Side-chain changes in a minibinder against a Nostoc protein

The target was a 4-Cys prefix domain-containing protein from an unclassified Nostoc, possibly just one domain of it.

Target sequence: MTYCINPHCPKPVDPANVNNPICRNCGSEILLQGRYRVIKQLGQGGFGNTFEVDECGKTKVLKVLTEKNPKAIELFQQEAKVLSQLNSVGIPKVEPDGYFTVLPKNSSVPLHCLAMEKIEGVNKA

Starting 64-residue minibinder: HMSVKEKFDKAYDEMSDDQKERVDKLLEAAGDDADDDFTLILIGGFVYDTMKANGVPMPENPFQ

Folding the sequences together gives this model.
């Protein structure tokens, strides 16, 4: 189970990528920052996508901003800062180095990424 | 049909105190742009996206 986060990847879900740090279809990173293996897509919105990632056996959520507007990028960076400052049960924790950029293969436009705690939601039947 | 501002204010009023603090800090960071529809949609989307990603049952994001 693996997912290539490059929005221009022709085959983002490919079993051949399971043990590769690099996507065999587009050449972009699968193992982000050498630490986050992208497992599956959790959601898709107007401004970005969310993914489940594995960091050394720990499950996390990765937000990837797809909006290119500089205002959106600035506020996404501020979101990362805000989440790192808050300490509340309902707010996913973000480490100080949880924000990063990834440059897809053959692209000059970086993807803005935010790794955060996966809060196991209220498990009520 | 509600305006973007009206949708945002309604969603804000229903947020927990912790989520309101998160949103307030983002609005402060937006500065003079805090009343701009794009800004409100973006901030609202950030909150909804993280709740949905963590398995909170949510209606579809009203801003998108």

The site ran along a target helix from Lys71 to Gln85, flanked by loops bearing Phe47 and Ile91 and strands bearing Lys63 and Met116. The binder faced it with its second and third helices. All structures and binding outcomes here came from calculation, and none was measured. Substitutions always refer to the binder.

1. The first candidate combined p.Glu21Arg, p.Leu26Ile and p.Thr50Val. Glu21 had rested on target Leu86, Leu26 on target Gln78 and Glu79, and Thr50 on target Met116. It underperformed the starting design severely in silico. No reliable binding pose emerged, so contacts could not identify the cause.

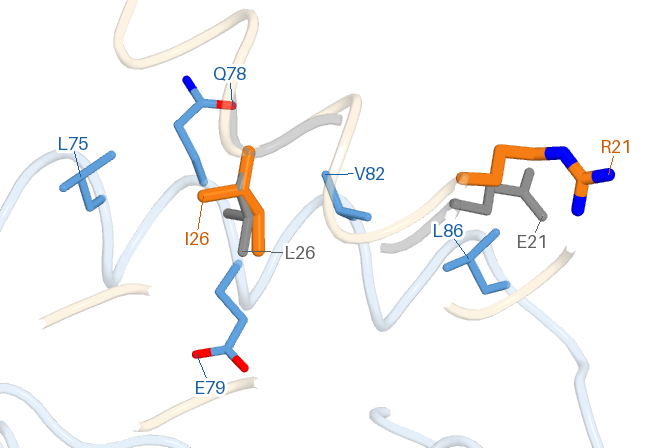
Binder p.Leu26Ile and p.Glu21Arg near target Gln78, Glu79 and Leu86, with old side chains gray, new ones orange and target residues blue. Each close-up shows one of several predicted models, with close polar atoms joined by dashes; the discussion ignores those that don't recur across predictions.

2. Next, p.Asp18Ala and p.Phe46Tyr altered an aspartate hydrogen-bonded to target Ser88 and a ring lying against target Leu75, Phe76 and Glu79. The prediction hardly moved. Ala18 lost the bond, while Tyr46 kept the ring's contacts and bonded to the backbone of target Ala72. Both changes may have been harmless, or they may have cancelled.

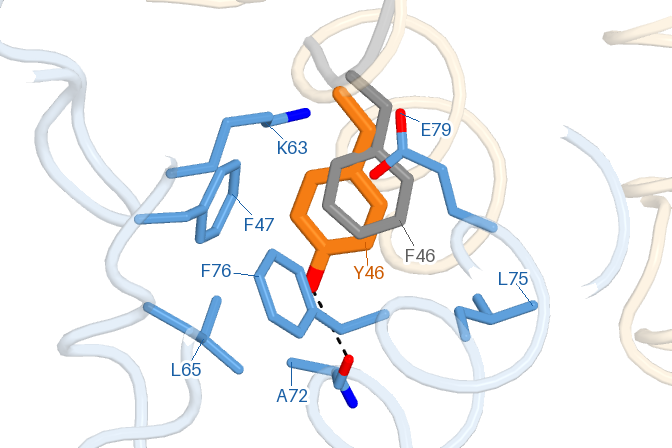
Binder p.Phe46Tyr among target Ala72, Leu75, Phe76 and Glu79.

3. In the third helix, p.Thr39Ile and p.Thr50Phe replaced threonines that respectively grazed target Lys71 and Leu75 and leaned on target Met116. The calculation strongly disfavored the pair relative to the start and gave no dependable pose. Position 50 had also changed in the first candidate, suggesting a need for its small polar side chain, though neither candidate isolated it.

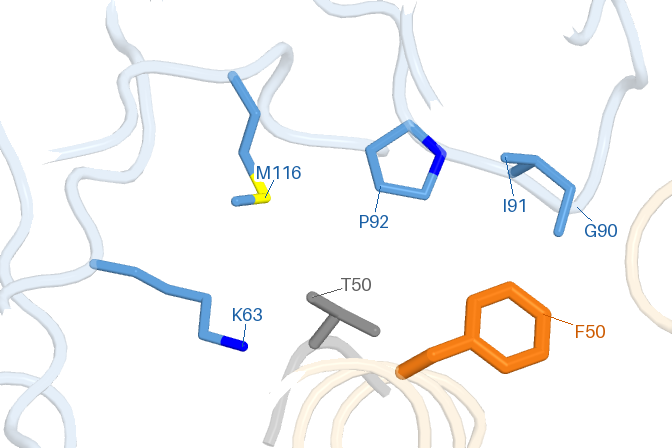
Binder p.Thr50Phe, overlaid on the earlier design's pose, near target Lys63, Pro92 and Met116.

4. This candidate carried p.Asp18Glu and p.Ala29Val, where Asp18 had met target Ser88 and Ile91, and Ala29 target Gln78. It underperformed the start in silico. Both new residues kept those neighbors, but Glu18 lacked the hydrogen bond to Ser88. Since the Ala18 candidate had lost that bond without penalty, glutamate's extra length was perhaps more relevant.

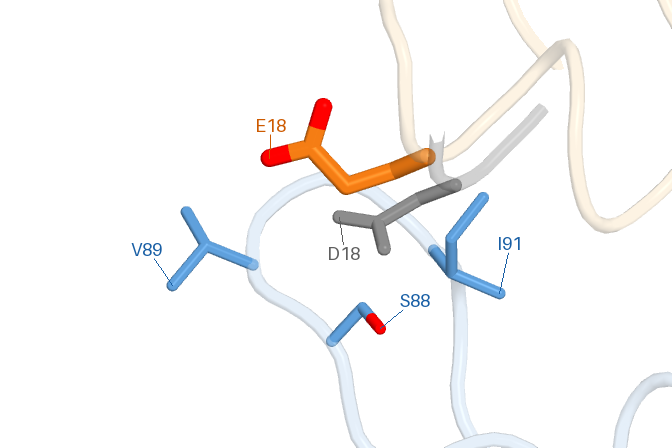
Binder p.Asp18Glu beside target Ser88, Val89 and Ile91.

5. The substitutions p.Lys25Arg and p.Asn54Gln changed a lysine lying on target Val82 and an asparagine bonded to the target backbone at Ile119 and Gly121. The calculation favored this candidate, which became the running best. Arg25 hydrogen-bonded to target Gln85, Gln54 to the backbone of target Glu117 and Ile119, and binder Thr50 to target Lys63. Longer polar side chains may have helped in this setting.

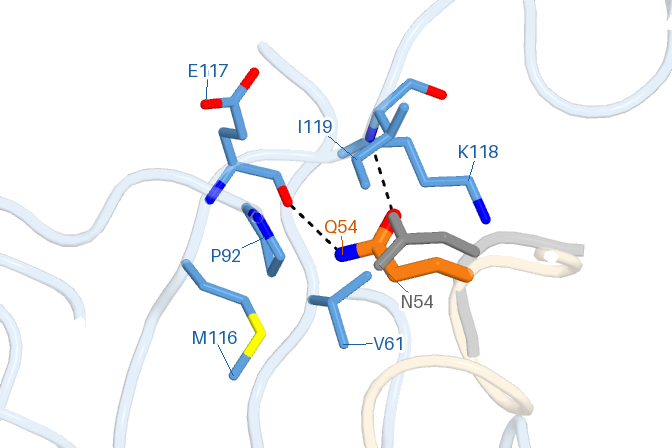
Binder p.Asn54Gln beside target Glu117, Lys118 and Ile119.

6. Alone, p.Arg25Leu removed the arginine that touched target Val82 and bonded to Gln85. The candidate was level with the running best in silico and was not kept. Leu25 retained contact with target Val82 and Leu86, suggesting that the hydrogen bond was dispensable while these nonpolar residues stayed covered.

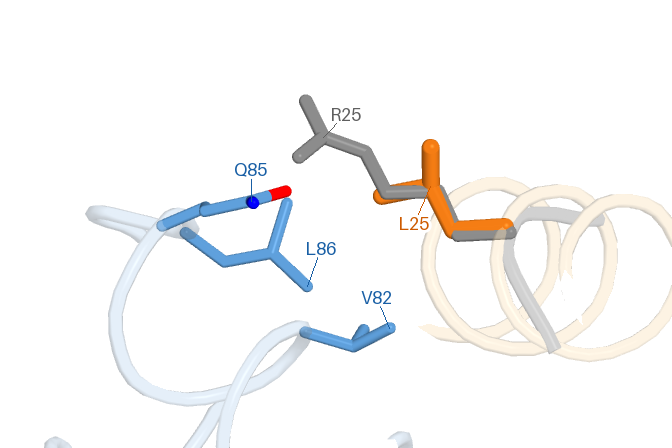
Binder p.Arg25Leu against target Val82, Gln85 and Leu86.

7. With p.Arg22Tyr, the change fell on an arginine salt-bridged to target Glu79 and lying against Leu83 and Ile91. This candidate outperformed the running best in silico by a wide margin and replaced it. Tyr22 hydrogen-bonded to target Glu79 and nestled against Leu83, Leu86 and Ile91. Its ring probably suited that hydrophobic patch better than a flexible charged chain, while its hydroxyl still gave the carboxylate a partner.

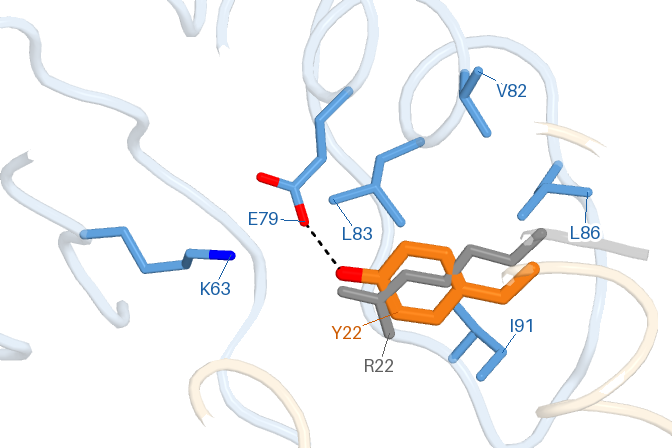
Binder p.Arg22Tyr among target Glu79, Leu83, Leu86 and Ile91.

8. The next candidate brought together p.His1Gly, p.Phe38Glu and p.Gly44Ile. Only Phe38 had made steady contact, with target Phe47 and Asn69. The calculation favored the set, and all three were carried forward. Glu38 hydrogen-bonded to target Asn69 and lay against Lys71, a plausible home for an acid. Gly1 and Ile44 made no lasting target contact, but replacing a helical glycine may have steadied the binder, so credit could not be assigned.

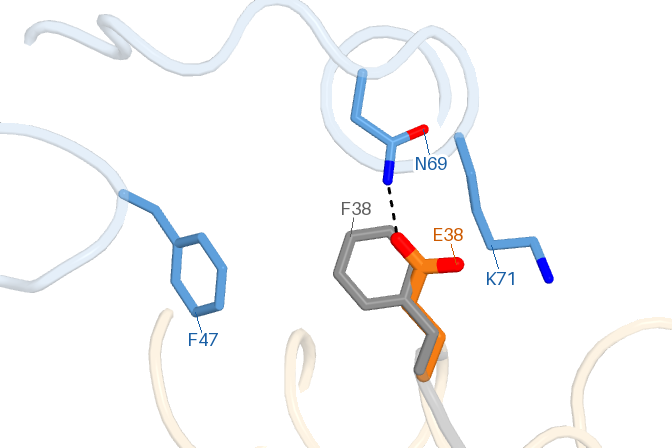
Binder p.Phe38Glu near target Phe47, Asn69 and Lys71.

9. Then came p.Asp18Tyr, p.Asp36Glu and p.Phe46Val. Asp18 had bonded to the backbone of target Gly90, Asp36 had paired with target Lys71, and Phe46 had sat among target Phe47, Leu65, Leu75, Phe76 and Glu79. The candidate underperformed in silico. Glu36 kept the salt bridge, but Tyr18 lost the backbone bond and Val46 no longer reached target Phe47, Leu65 or Phe76. An underfilled pocket was one likely contributor.

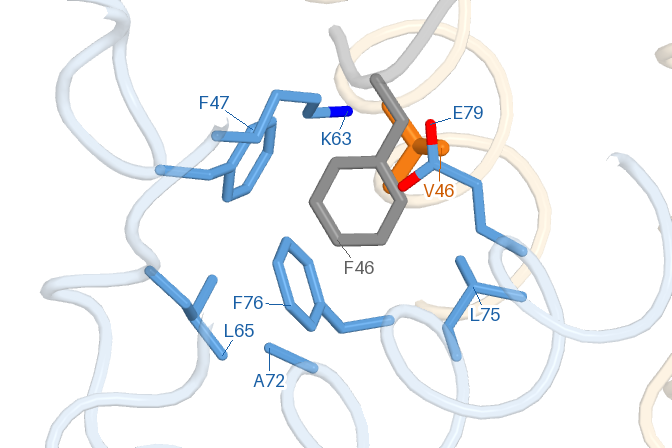
Binder p.Phe46Val among target Phe47, Leu65, Leu75 and Phe76.

10. The substitution p.Asp32Glu lengthened a loop residue with no persistent target contact. The calculation was indifferent, and the running best stood. Glu32 found no steady partner either, which probably explained why so conservative a change mattered little.

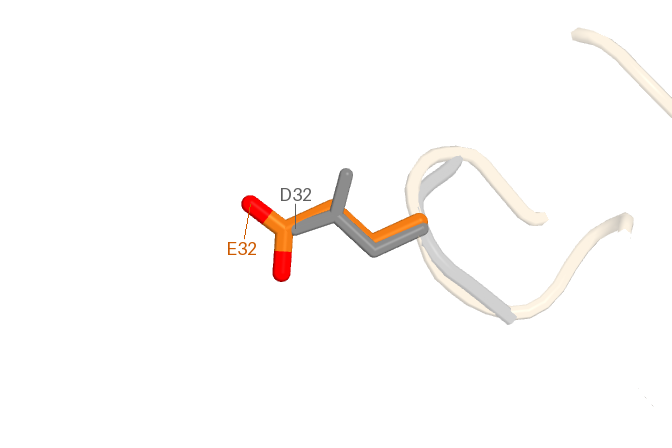
Binder p.Asp32Glu, with no target residue near enough to draw.

11. This candidate combined p.Thr39Gln, p.Phe46Arg and p.Ala53His. Thr39 had brushed target Lys71 and Leu75, Phe46 had occupied its pocket, and Ala53 had touched target Thr50. The calculation heavily disfavored it. Gln39 remained peripheral, His53 bonded to target Thr50, and Arg46 formed a salt bridge with target Glu79 but lost Leu65 and Phe76. The new polar bonds may not have repaid the cost of putting a charge in hydrophobic surroundings.

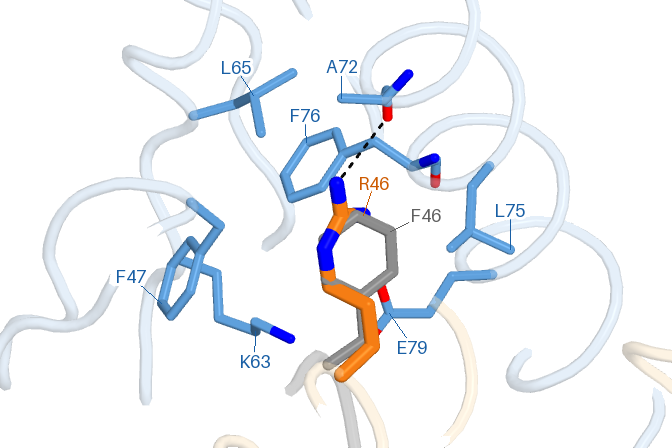
Binder p.Phe46Arg among target Leu65, Phe76 and Glu79.

12. The pair p.Asp36Glu and p.Ala53Asp changed the residues meeting target Lys71 and Thr50, respectively. In silico, it underperformed the running best. Glu36 preserved the salt bridge and Asp53 added a hydrogen bond to target Thr50, while binder Ile41 slipped off target Phe47. Stripping water from an acid at position 53 may have been costly, although Glu36 could not be cleared of blame.

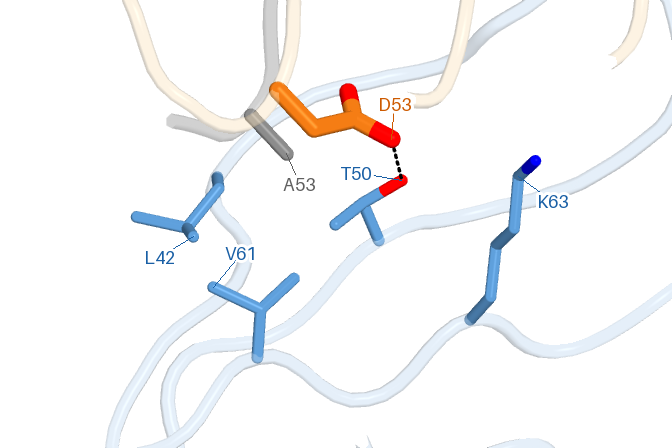
Binder p.Ala53Asp near target Leu42, Thr50, Val61 and Lys63.

13. Next were p.Gln19Ile, p.Glu21Phe and p.Leu42Gln. Gln19 had skimmed target Ile91, Glu21 had bonded to target Ser88, and Leu42 had lain against target Phe47, Lys71, Ala72 and Leu75. The combination was disfavored by the calculation. Ile19 stayed marginal, Phe21 lost the bond, and Gln42 gave up target Lys71 and Leu75. A polar amide plausibly suited that largely nonpolar surface less well.

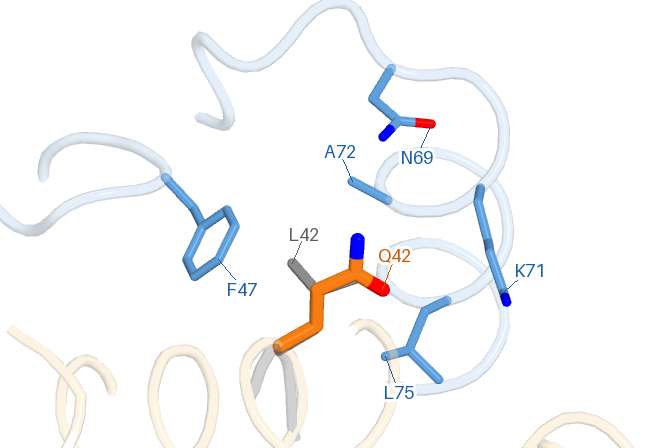
Binder p.Leu42Gln near target Phe47, Lys71, Ala72 and Leu75.

14. The substitution p.Ala29Val returned by itself, at the alanine facing target Gln78. The predicted result was essentially unchanged, and alanine stayed. Val29 additionally reached target Val82, to no evident benefit. This tolerance pointed toward Glu18 as the liability in the fourth candidate, although the background had since changed.

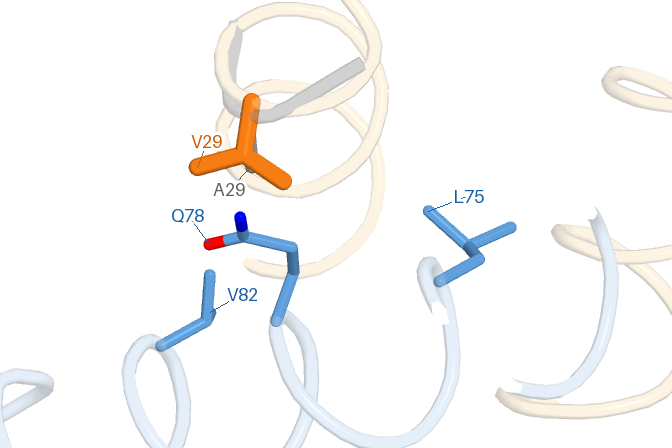
Binder p.Ala29Val beside target Leu75, Gln78 and Val82.

15. Together, p.Arg25Lys and p.Gln54Asn restored two starting residues. Arg25 had bonded to target Gln85, and Gln54 to the backbone of target Glu117 and Ile119. The candidate roughly tied in silico and was not adopted. The bonds to target Gln85 and Glu117 disappeared, while the backbone bond to Gly121 returned. The earlier advantage of the longer pair apparently depended on the surrounding design.

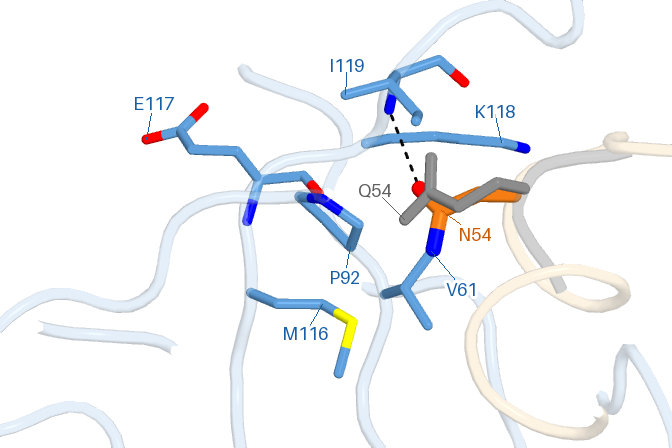
Binder p.Gln54Asn near target Pro92, Glu117 and Ile119.

16. This candidate carried p.Arg25Leu, p.Ile41Val and p.Leu42Phe. Arg25 had met target Val82 and Gln85, while Ile41 and Leu42 had shared target Phe47. The calculation showed no clear preference, leaving the running best in place. Leu25 covered target Val82 and Leu86, Val41 kept target Phe47, and Phe42 exchanged target Leu75 for Asn69. These positions seemed to accept varied hydrophobic shapes.

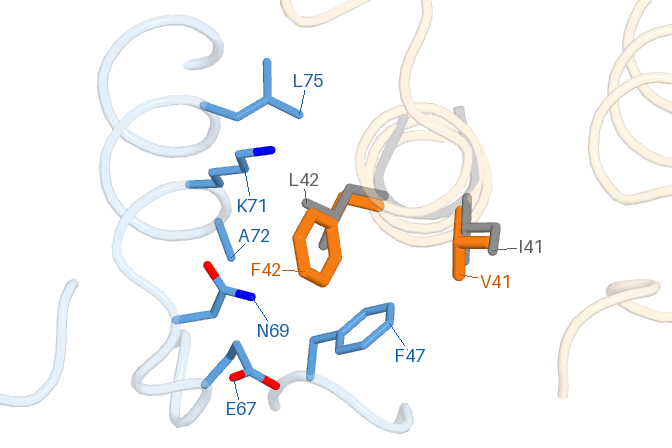
Binder p.Leu42Phe and p.Ile41Val near target Phe47, Asn69 and Leu75.

17. With p.Glu38Trp and p.Phe46Met, the binder gave up the acid bonded to target Asn69 and the ring reaching target Leu65 and Phe76. It performed comparably in silico and was not retained. Trp38 spread over target Phe47, Glu67, Asn69 and Ala72, whereas Met46 packed only against target Leu75 and Glu79. The tryptophan's broader contact may have offset a less filled pocket.

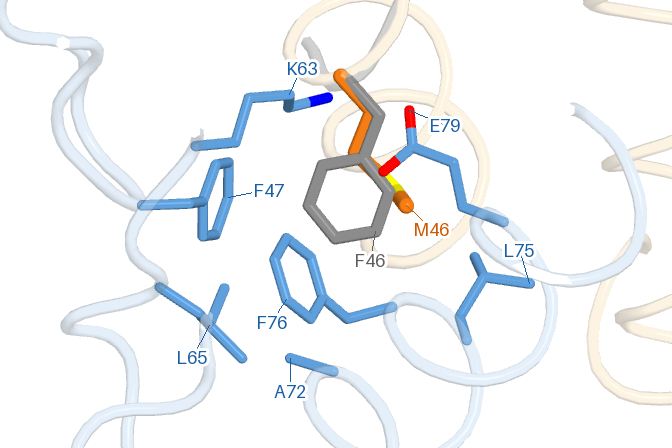
Binder p.Phe46Met among target Leu65, Leu75, Phe76 and Glu79.

18. The substitutions p.Leu42Ile and p.Phe46Tyr altered two residues that both touched target Phe47 and Leu75. The calculation neither favored nor disfavored them, and the running best held. Both kept their predecessors' contacts, and Tyr46 again bonded to the backbone of target Ala72, suggesting that the hydroxyl added little to the ring's contribution.

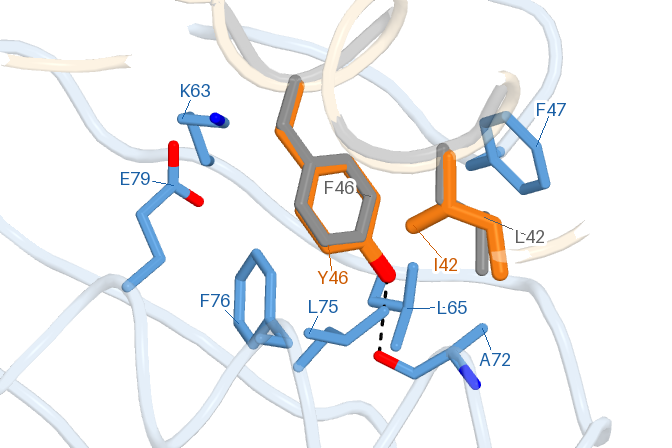
Binder p.Phe46Tyr and p.Leu42Ile near target Phe47, Ala72 and Leu75.

The best design overall was the eighth candidate, which far outperformed the start in silico and had a confidently predicted interface. It carried p.His1Gly, p.Arg22Tyr, p.Lys25Arg, p.Phe38Glu, p.Gly44Ile and p.Asn54Gln.

Final sequence: GMSVKEKFDKAYDEMSDDQKEYVDRLLEAAGDDADDDETLILIIGFVYDTMKAQGVPMPENPFQ

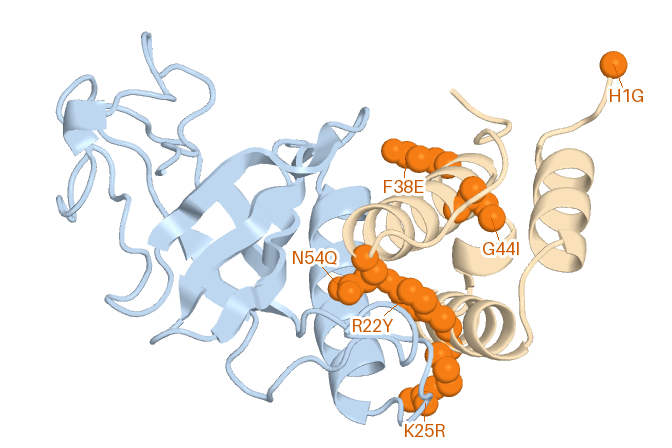
The whole final complex, with the target pale blue, the binder pale orange and side chains that differ from the start as orange spheres.

For this target, the predictions favored hydrophobic anchors edged with polar contacts. The clearest preference was for tyrosine at binder position 22, covering target Leu83, Leu86 and Ile91 while bonding to Glu79. Binder position 46 suited phenylalanine or tyrosine, reaching target Leu65, Leu75 and Phe76, with methionine tolerated alongside binder Trp38. Hydrophobic residues at binder positions 41 and 42 covered target Phe47. Around these, the favored binder kept Asp18 by the target's Ser88 loop, acids near target Lys71, and its own Thr50 against target Lys63. Binder positions 25, 29 and 54 were more permissive.

The calculation disfavored candidates with valine or arginine at binder position 46, valine or phenylalanine at 50, glutamine at 42, glutamate at 36, or larger residues at 18 and 53. Each came with other substitutions, so these are cautions rather than isolated effects. Extra hydrogen bonds or salt bridges did not reliably improve predicted binding, especially where nonpolar packing was lost.